Designing a nanobody against the HTH cro/C1-type domain-containing protein

The nanobody covered a mixed surface on this bacterial target, an HTH cro/C1-type domain-containing protein: one face of the first long helix, the few residues ahead of it, a loop later in the chain, and the tail end. Greasy side chains lay there among acidic and basic ones, so a binder had to fill hydrophobic ground and also match charges. Domains of this family typically bind DNA. Every structure and outcome described here was computed, and none has been tested at the bench.

Target sequence: MTKSADFLQQILLLGKEQELTQITLAQRAGITPEALSRAKKGGDMRLSTLNALAHVVGLKLSLVPDAPLREKIDSGRLFE
Starting nanobody: QVQLVESGGGLVQAGGSLRLSCAASGSISSLNTIGWYRQAPGKQRELVAVITRDGAAMYADSVEGRSTISSDNAKNTVYLQLSSLKPEDTAVYYCNARKFDYSDDDGVDTYWGQGTQVTVSS

A model of the two together, with the target as the first chain:
Amino acid sequence: MTKSADFLQQILLLGKEQELTQITLAQRAGITPEALSRAKKGGDMRLSTLNALAHVVGLKLSLVPDAPLREKIDSGRLFE
Amino acid sequence: QVQLVESGGGLVQAGGSLRLSCAASGSISSLNTIGWYRQAPGKQRELVAVITRDGAAMYADSVEGRSTISSDNAKNTVYLQLSSLKPEDTAVYYCNARKFDYSDDDGVDTYWGQGTQVTVSS
Repeated sequence: MTKSADFLQQILLLGKEQELTQITLAQRAGITPEALSRAKKGGDMRLSTLNALAHVVGLKLSLVPDAPLREKIDSGRLFE
Repeated sequence: QVQLVESGGGLVQAGGSLRLSCAASGSISSLNTIGWYRQAPGKQRELVAVITRDGAAMYADSVEGRSTISSDNAKNTVYLQLSSLKPEDTAVYYCNARKFDYSDDDGVDTYWGQGTQVTVSS
């Protein structure tokens, strides 16, 4: 899913900046390296797993109010 | 190419609030994320908050509960609202945007703004 992919890529980039291997990142998040590899290829990932990965790199997942979707249709180019 | 211009920084007393703005222009329709990093003197640059194109956000533990990232897509602008500011929040805040190429593990284009200084006095 597109939402999970963008979050996952951001988390992977932060892990790389912190000098974590993807194997270590997966282990600390409580998933196998194989599960992480499948998610990188576009596999579905539970929000609980995504949040665990974020936590390893020092982040918390939050949802913003959903007004942006309607504004995208009406008004803007950002995130088209 | 993408241009990012930050504004809204300044001097504020501890406990105060600021709203930082990042105006984006250029080839911005394909950006996957836009967000904020900060760098304090003598420290490494760290992610503060990031918003994805689907409206979800991630926040660093250091600003958890004290920051909100949002977008106004009509103005091509992303905001970072900072509240309950502490002297340790003093830093140059940089807008950051990324475009991911999912066909290539190293395929990321990264864009930075010039930075805006936030100084929190005690």

In the starting model, binder M58 sat among target F7, Q10, I11, L59 and L61, while binder F100 and V108 covered target L13. Binder R98 paired with target E17, D106 with K16, and E64 with K60. Binder N32 and Y102 both hydrogen-bonded to target D6. Each trial below was judged against the parent, meaning the best design up to that point, and a variant became the new parent only if it was predicted to be better.

The first trial introduced S29Q and L31F, both in CDR1. With these mutations, the predicted affinity of the binder for the target held about steady, and the starting design remained the parent. S29 had rested on target E80, and L31 had only grazed L78 and F79; neither replacement made a steady contact. The pose shifted, and I28, I34 and I51 lost contacts with the target's tail, while T33 gained a hydrogen bond to Q10. Those losses and that gain may have offset each other.

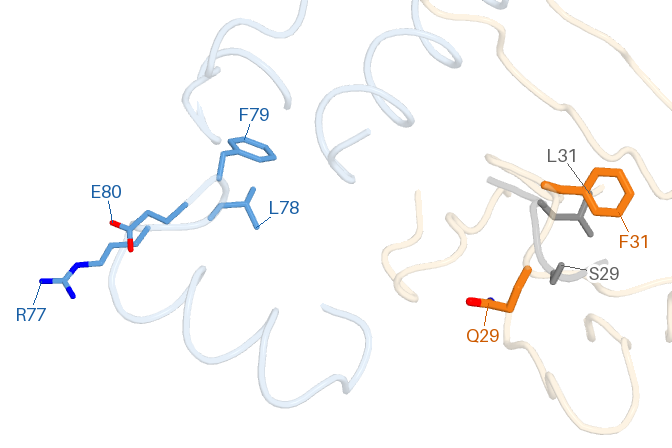
Close-up of S29Q and L31F near target R77, L78, F79 and E80, with the old side chains in gray, the new ones in orange and the target's residues in blue. Only one of the repeated predictions is pictured each time, with dashes for its possible hydrogen bonds; the text follows the consensus of the predictions, so the two can differ.

Consider S30R in CDR1 with T52G in CDR2, a pair predicted to improve binding by a large margin; it became the new parent. Position 30 had no steady target contact before or after. T52 had packed against D6 and F7, whereas G52 only brushed F7 and F79. R98 gained a hydrogen bond to Q10, but I51 lost F79 and G55 lost its backbone pairing with V64. The contacts do not explain so large a gain, and the two mutations were not separated.

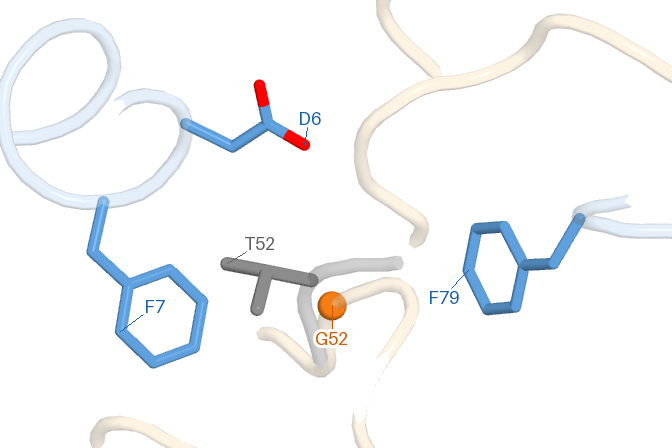
Close-up of T52G near target D6, F7 and F79.

The next trial combined L31K in CDR1 with Y59H in CDR2. What this pair did, basically, was reduce the predicted binding, so the parent stayed. L31 had packed on F79, which K31 only grazed. H59 kept the backbone pairing with K60 but lost the packing of Y59 on S62. A likely reason is that a charged lysine suited the greasy F79 less well than leucine did, though Y59H may have contributed too.

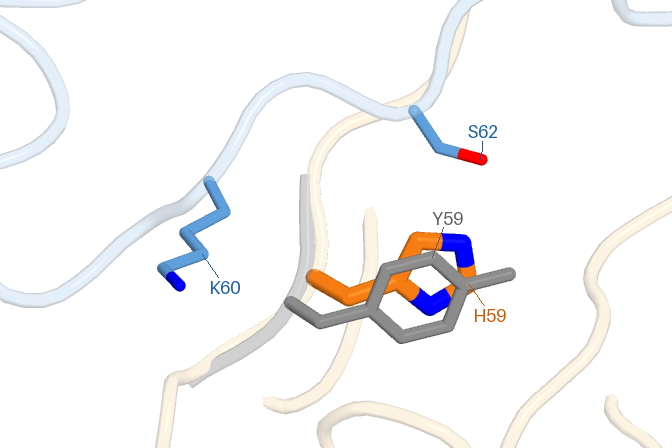
Close-up of Y59H near target K60 and S62.

Then came D54T in CDR2 and K99R in CDR3. Predicted engagement of the target by this variant intensified, and it became the parent. D54 had made no steady contact; T54 packed on M1, K3 and D6, and hydrogen-bonded to D6 through both its side chain and its backbone. R99 merely grazed L13. The pose also shifted, moving N32 from D6 to Q9 and L13. Replacing an acid beside acidic D6 with a neutral hydroxyl probably helped, although K99R was not tested apart from it.

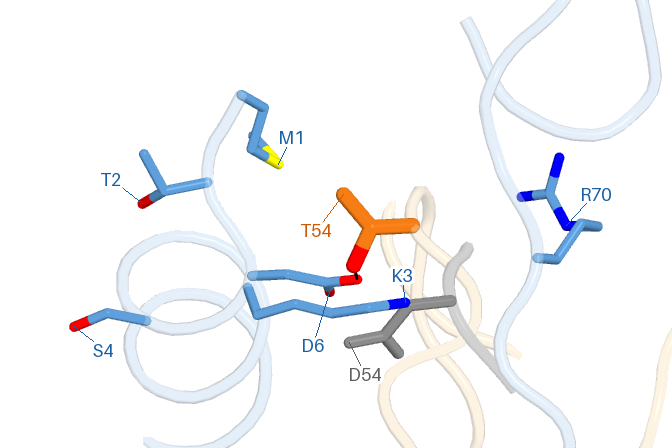
Close-up of D54T near target M1, K3 and D6.

Two CDR2 mutations followed, R53H and A56Q. According to the prediction, this variant bound the target far worse than the parent, which was kept. R53 had packed on M1 and F79 and hydrogen-bonded to D6 through its backbone; H53 kept only F79. A56 had touched D6 and F7, with backbone hydrogen bonds to D6 and Q10; Q56 kept only F7. The pose shifted, and N32 returned to D6. The bulk of glutamine may have crowded out the close approach that alanine allowed, but R53H was changed alongside it.

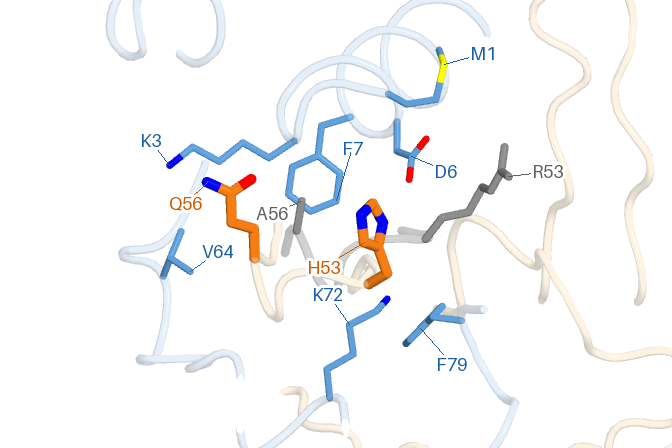
Close-up of R53H and A56Q near target M1, D6, F7 and F79.

With T33N in CDR1 and R98K in CDR3 introduced, the predicted affinity of the binder for the target rose, and the variant became the parent. N33 kept the hydrogen bond and packing that T33 had made with Q10. K98 kept the salt bridge to E17 and the packing on L13, and added packing on E17 itself. Y37 also came to rest on E17, and A56 on K3. The fuller contact around E17 is a plausible source of the gain, but the pair was tested only together.

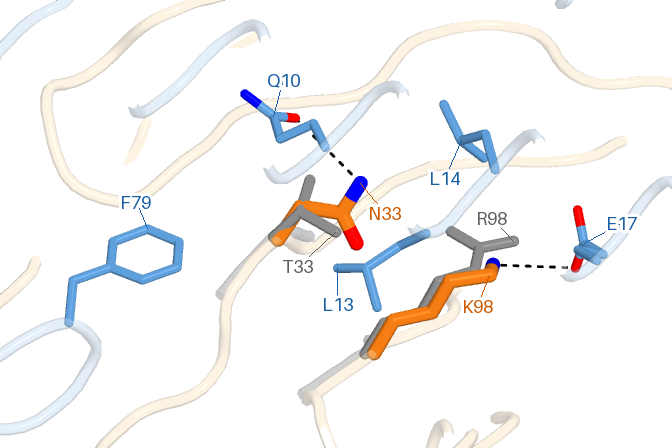
Close-up of R98K and T33N near target Q10, L13 and E17.

Consider N32D with I34Y, both in CDR1, which were predicted to leave binding about the same; the parent stayed. N32 had hydrogen-bonded to Q9 and packed on L13, whereas D32 only packed on Q9. I34 had covered L78 and F79, and Y34 held neither. I28 and N76 also lost L78, while I51 gained a backbone hydrogen bond to Q10. That one visible gain hardly seems to balance the losses, so the contacts leave the even result unexplained.

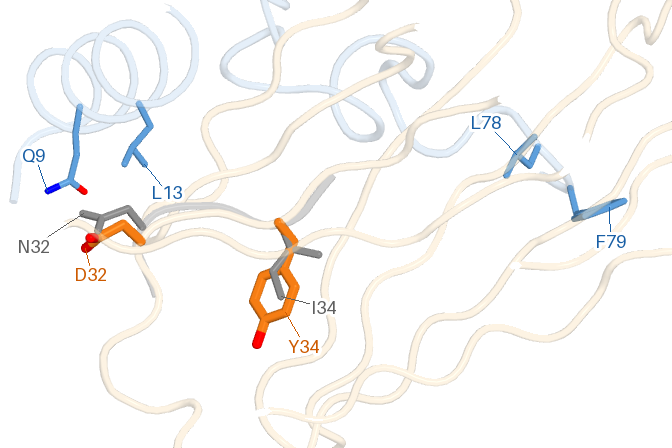
Close-up of N32D and I34Y near target Q9, L13, L78 and F79.

G52S and Y59H, both in CDR2, were tried next. What they did, basically, was cut the predicted binding severely, and the parent was retained. Locally the contacts increased: S52 hydrogen-bonded to D6 and packed on Q10, and H59 added hydrogen bonds to S62. Elsewhere, I28 and I34 lost L78, and R53 lost M1. New polar contacts may not have repaid that loss of packing, but the size of the drop is not clearly accounted for.

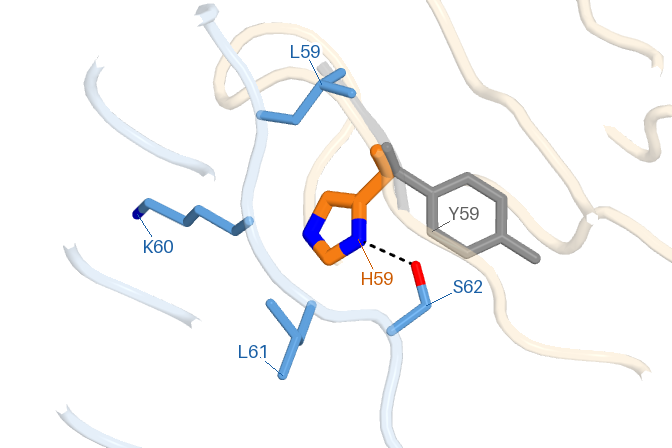
Close-up of Y59H near target K60 and S62.

I51S and A56E, again in CDR2, made up the next trial. Predicted engagement of the target by this variant waned sharply, so the parent stayed. I51 had grazed Q10 and F79, and S51 grazed Q10 and L78. E56 formed a salt bridge with K3 but gave up A56's contacts with D6 and its backbone hydrogen bonds to D6 and Q10. Placing an acid close to D6 was probably unfavorable, even with K3 at hand, though I51S could share the blame.

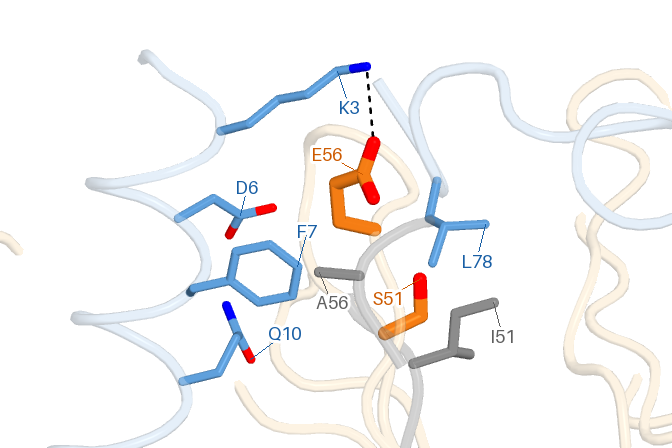
Close-up of A56E and I51S near target K3, D6, F7, Q10 and L78.

The next pair was I51W and T54D in CDR2. According to the prediction, this variant bound the target far worse than the parent, which was kept. W51 packed on L78. D54 packed on K3 but lost every hydrogen bond T54 had made to D6, along with the contact to M1. The pose shifted, and N32 moved from Q9 and L13 to D6. Repulsion between D54 and D6 is a reasonable suspicion, with the bulky tryptophan a second possible cause.

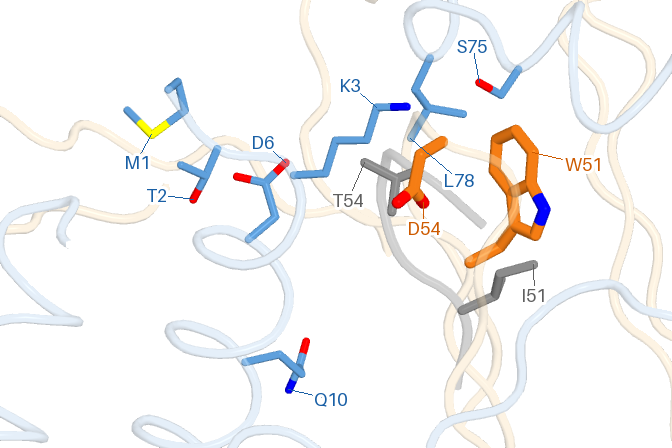
Close-up of T54D and I51W near target M1, K3, D6 and L78.

With G52N and T54S introduced in CDR2, the predicted affinity of the binder for the target fell a long way, and the parent stood. N52 hydrogen-bonded to the backbone of K3 and packed on F7. S54 packed on K3 but lost the packing and hydrogen bonds to D6. The pose shifted, and N32 and N33 both turned to D6, leaving their contacts with L13 and Q10. Serine kept the hydroxyl of threonine but not its methyl group, which may have mattered; G52N confounds the comparison.

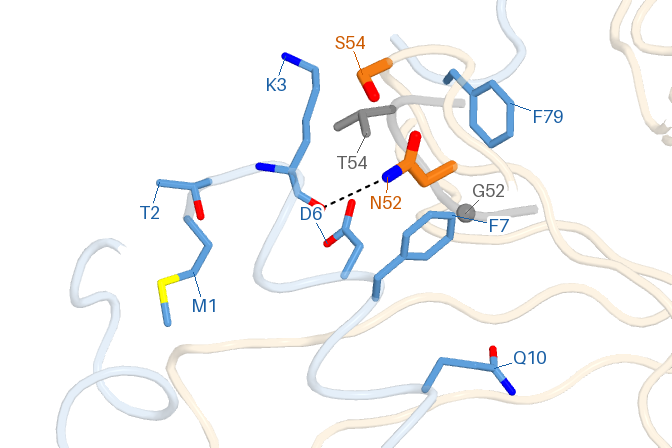
Close-up of T54S and G52N near target K3, D6 and F7.

Consider Y59V in CDR2 with K98Y in CDR3, predicted to worsen binding greatly; the parent was kept. V59 held the backbone pairing with K60 but lost S62. Y98 packed on Q10 and L13 but lost the salt bridge to E17. The pose shifted here too, with N32 and N33 moving to D6. Tyrosine has no positive charge to offer E17, which probably contributed to the loss.

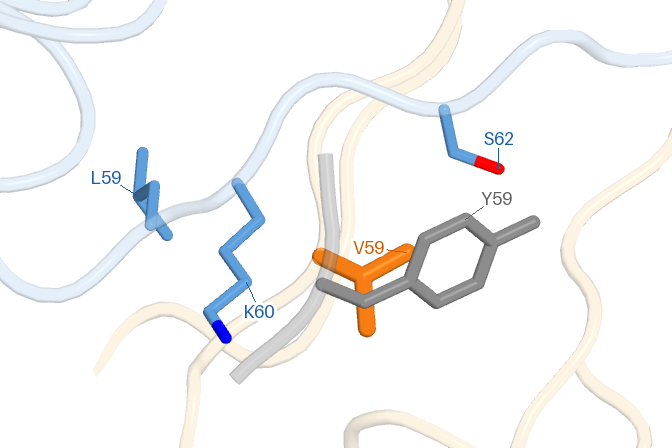
Close-up of Y59V near target K60 and S62.

G52M and A56S, both in CDR2, followed. What this pair did, basically, was reduce the predicted binding by a wide margin, so the parent remained. M52 packed on D6 and F7. S56 packed on F7 and L63 and hydrogen-bonded to the backbone of V64, but A56's contacts with K3, D6 and Q10 were gone. N32 exchanged Q9 for D6. A long side chain in place of glycine may have disturbed the fit, though A56S cannot be ruled out as the cause.

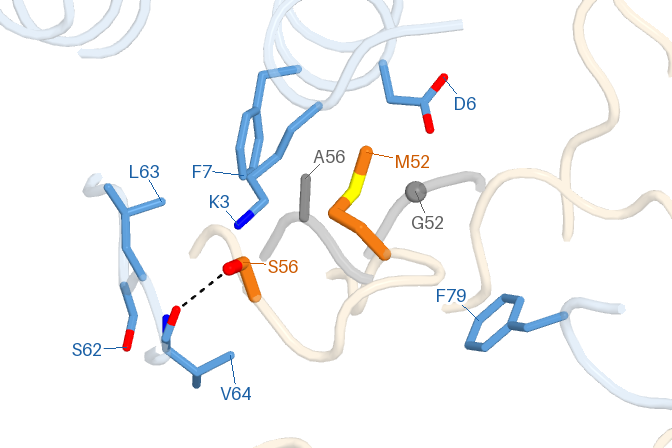
Close-up of A56S and G52M near target D6, F7, L63 and V64.

The next trial paired V50I with R53I in CDR2. Predicted engagement of the target by this variant waned, and the parent stayed. I50 kept L14 and added Q10. I53 kept its packing on M1 and F79 and its backbone hydrogen bond to D6, but lost the side-chain hydrogen bond R53 had made to the backbone of F79, a bond isoleucine cannot form. N33 also lost its hydrogen bond to Q10, and A56 its backbone hydrogen bond to D6.

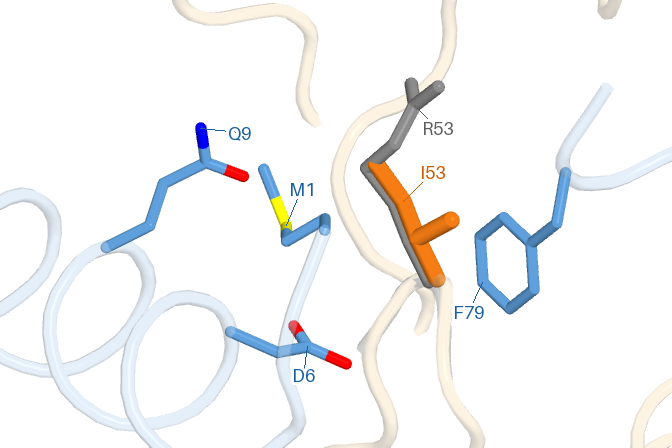
Close-up of R53I near target M1, D6 and F79.

S29V in CDR1 was then combined with G52T in CDR2, which restored the starting residue at position 52. According to the prediction, this variant bound the target far worse than the parent, which was kept. V29 packed on E80, and T52 packed on D6 and F7. N32 lost Q9 and L13, and N33 lost its packing on Q10. The added side chain at position 52 may have displaced its neighbors, although a greasy valine against acidic E80 was also a poor match.

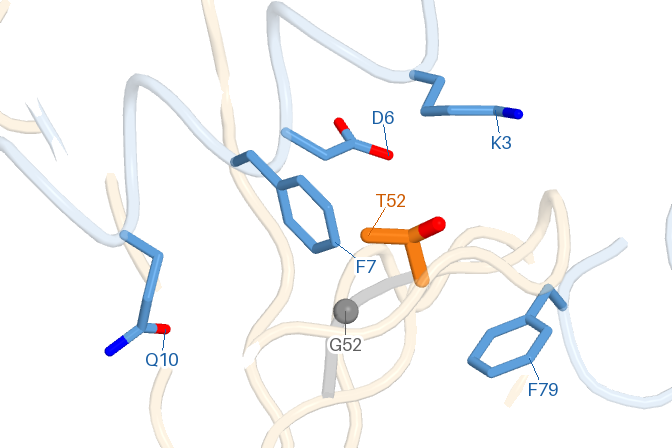
Close-up of G52T near target D6, F7, Q10 and F79.

With T54Y in CDR2 and K98D in CDR3 introduced, the predicted affinity of the binder for the target dropped steeply, and the parent stood. The model could not place this complex reliably, so its contacts cannot be read. The parent's T54 had bonded to D6, and its K98 to E17. An aspartate facing E17 would set like charges together, a probable part of the problem, while the bulky T54Y may have added to it.

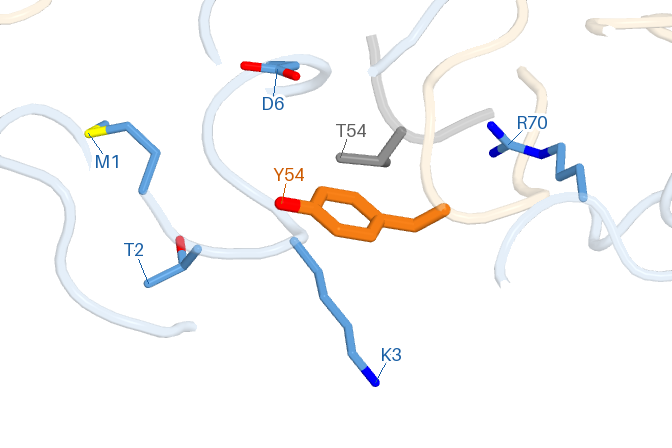
Close-up of T54Y near target M1, K3 and D6.

Consider R53P with M58V, both in CDR2, which were predicted to worsen binding greatly; the parent was retained. P53 kept F79 but lost M1 and the hydrogen bonds to D6 and F79. M58 had touched F7, Q10, I11, L59, K60 and L61; V58 reached only F7 and L59. The shorter valine probably filled this greasy pocket less well, but the loss of R53 is an equally good candidate.

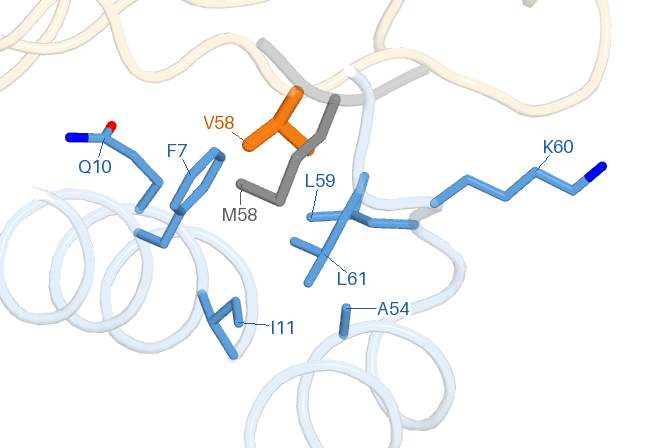
Close-up of M58V near target F7, Q10, I11, L59 and L61.

The next trial carried G52D and T54S in CDR2. What these mutations did, basically, was weaken the predicted binding severely, and the parent remained. D52 packed on F7, and S54 packed on K3 while losing its bonds to D6. The pose shifted, with N32 leaving Q9 and L13 for D6, and N33 turning to the backbone of D6. An added negative charge near D6 was probably unwelcome, but T54S was present as well.

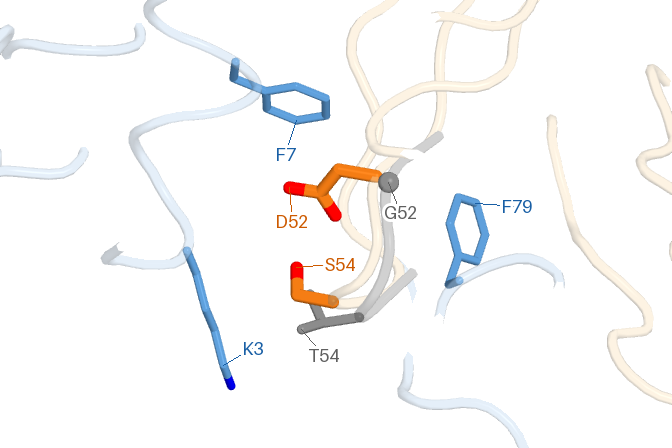
Close-up of T54S and G52D near target K3, F7 and F79, with the old binder laid onto the new pose.

That was the last trial. The overall best was the parent set by T33N with R98K, which carried six mutations relative to the start: S30R, T33N, T52G, D54T, R98K and K99R. It was predicted to bind far better than the starting design, with a confidently modelled interface.

Best design: QVQLVESGGGLVQAGGSLRLSCAASGSISRLNNIGWYRQAPGKQRELVAVIGRTGAAMYADSVEGRSTISSDNAKNTVYLQLSSLKPEDTAVYYCNAKRFDYSDDDGVDTYWGQGTQVTVSS

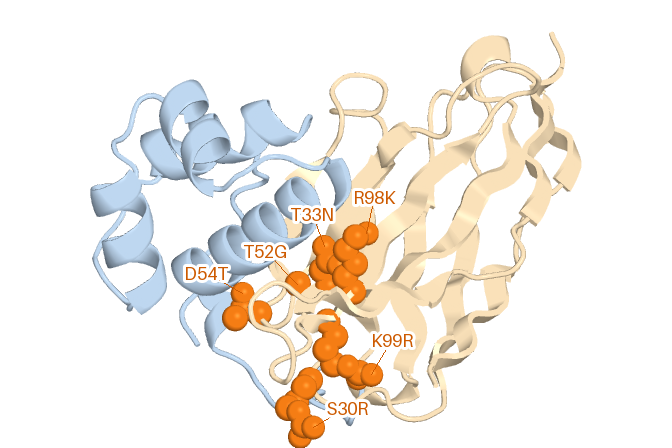
The whole final complex, with the target in pale blue, the binder in pale orange and the side chains that differ from the start as orange spheres.

The predictions favor a binder that meets this target's first helix with small, neutral residues in CDR2 and a positive charge in CDR3. At position 52 they favor glycine: serine, asparagine, methionine, threonine and aspartate all came with large predicted losses, though always beside a second mutation. At 54 they favor threonine, which contacted M1 and bonded to D6; aspartate, serine and tyrosine all fared far worse in their pairs. At 56 they favor alanine, since glutamine, glutamate and serine each accompanied a large drop, even when glutamate gained a salt bridge to K3.

Position 53 appears to want arginine, touching M1 and F79, and 58 a long, flexible, greasy side chain such as methionine, though the latter rests on one paired trial. Lysine or arginine at 98 could pair with E17, with lysine present in the best design; tyrosine and aspartate there went with far worse predictions. Tyrosine at 59 is the safer choice over histidine or valine. CDR1 looked more tolerant: the pairs S29Q with L31F and N32D with I34Y changed little, but L31K came with a loss. What to avoid, above all, is extra acid near D6 or E17 and added bulk at position 52. Because the mutations were tried in pairs, each of these preferences would be clearer after testing single changes.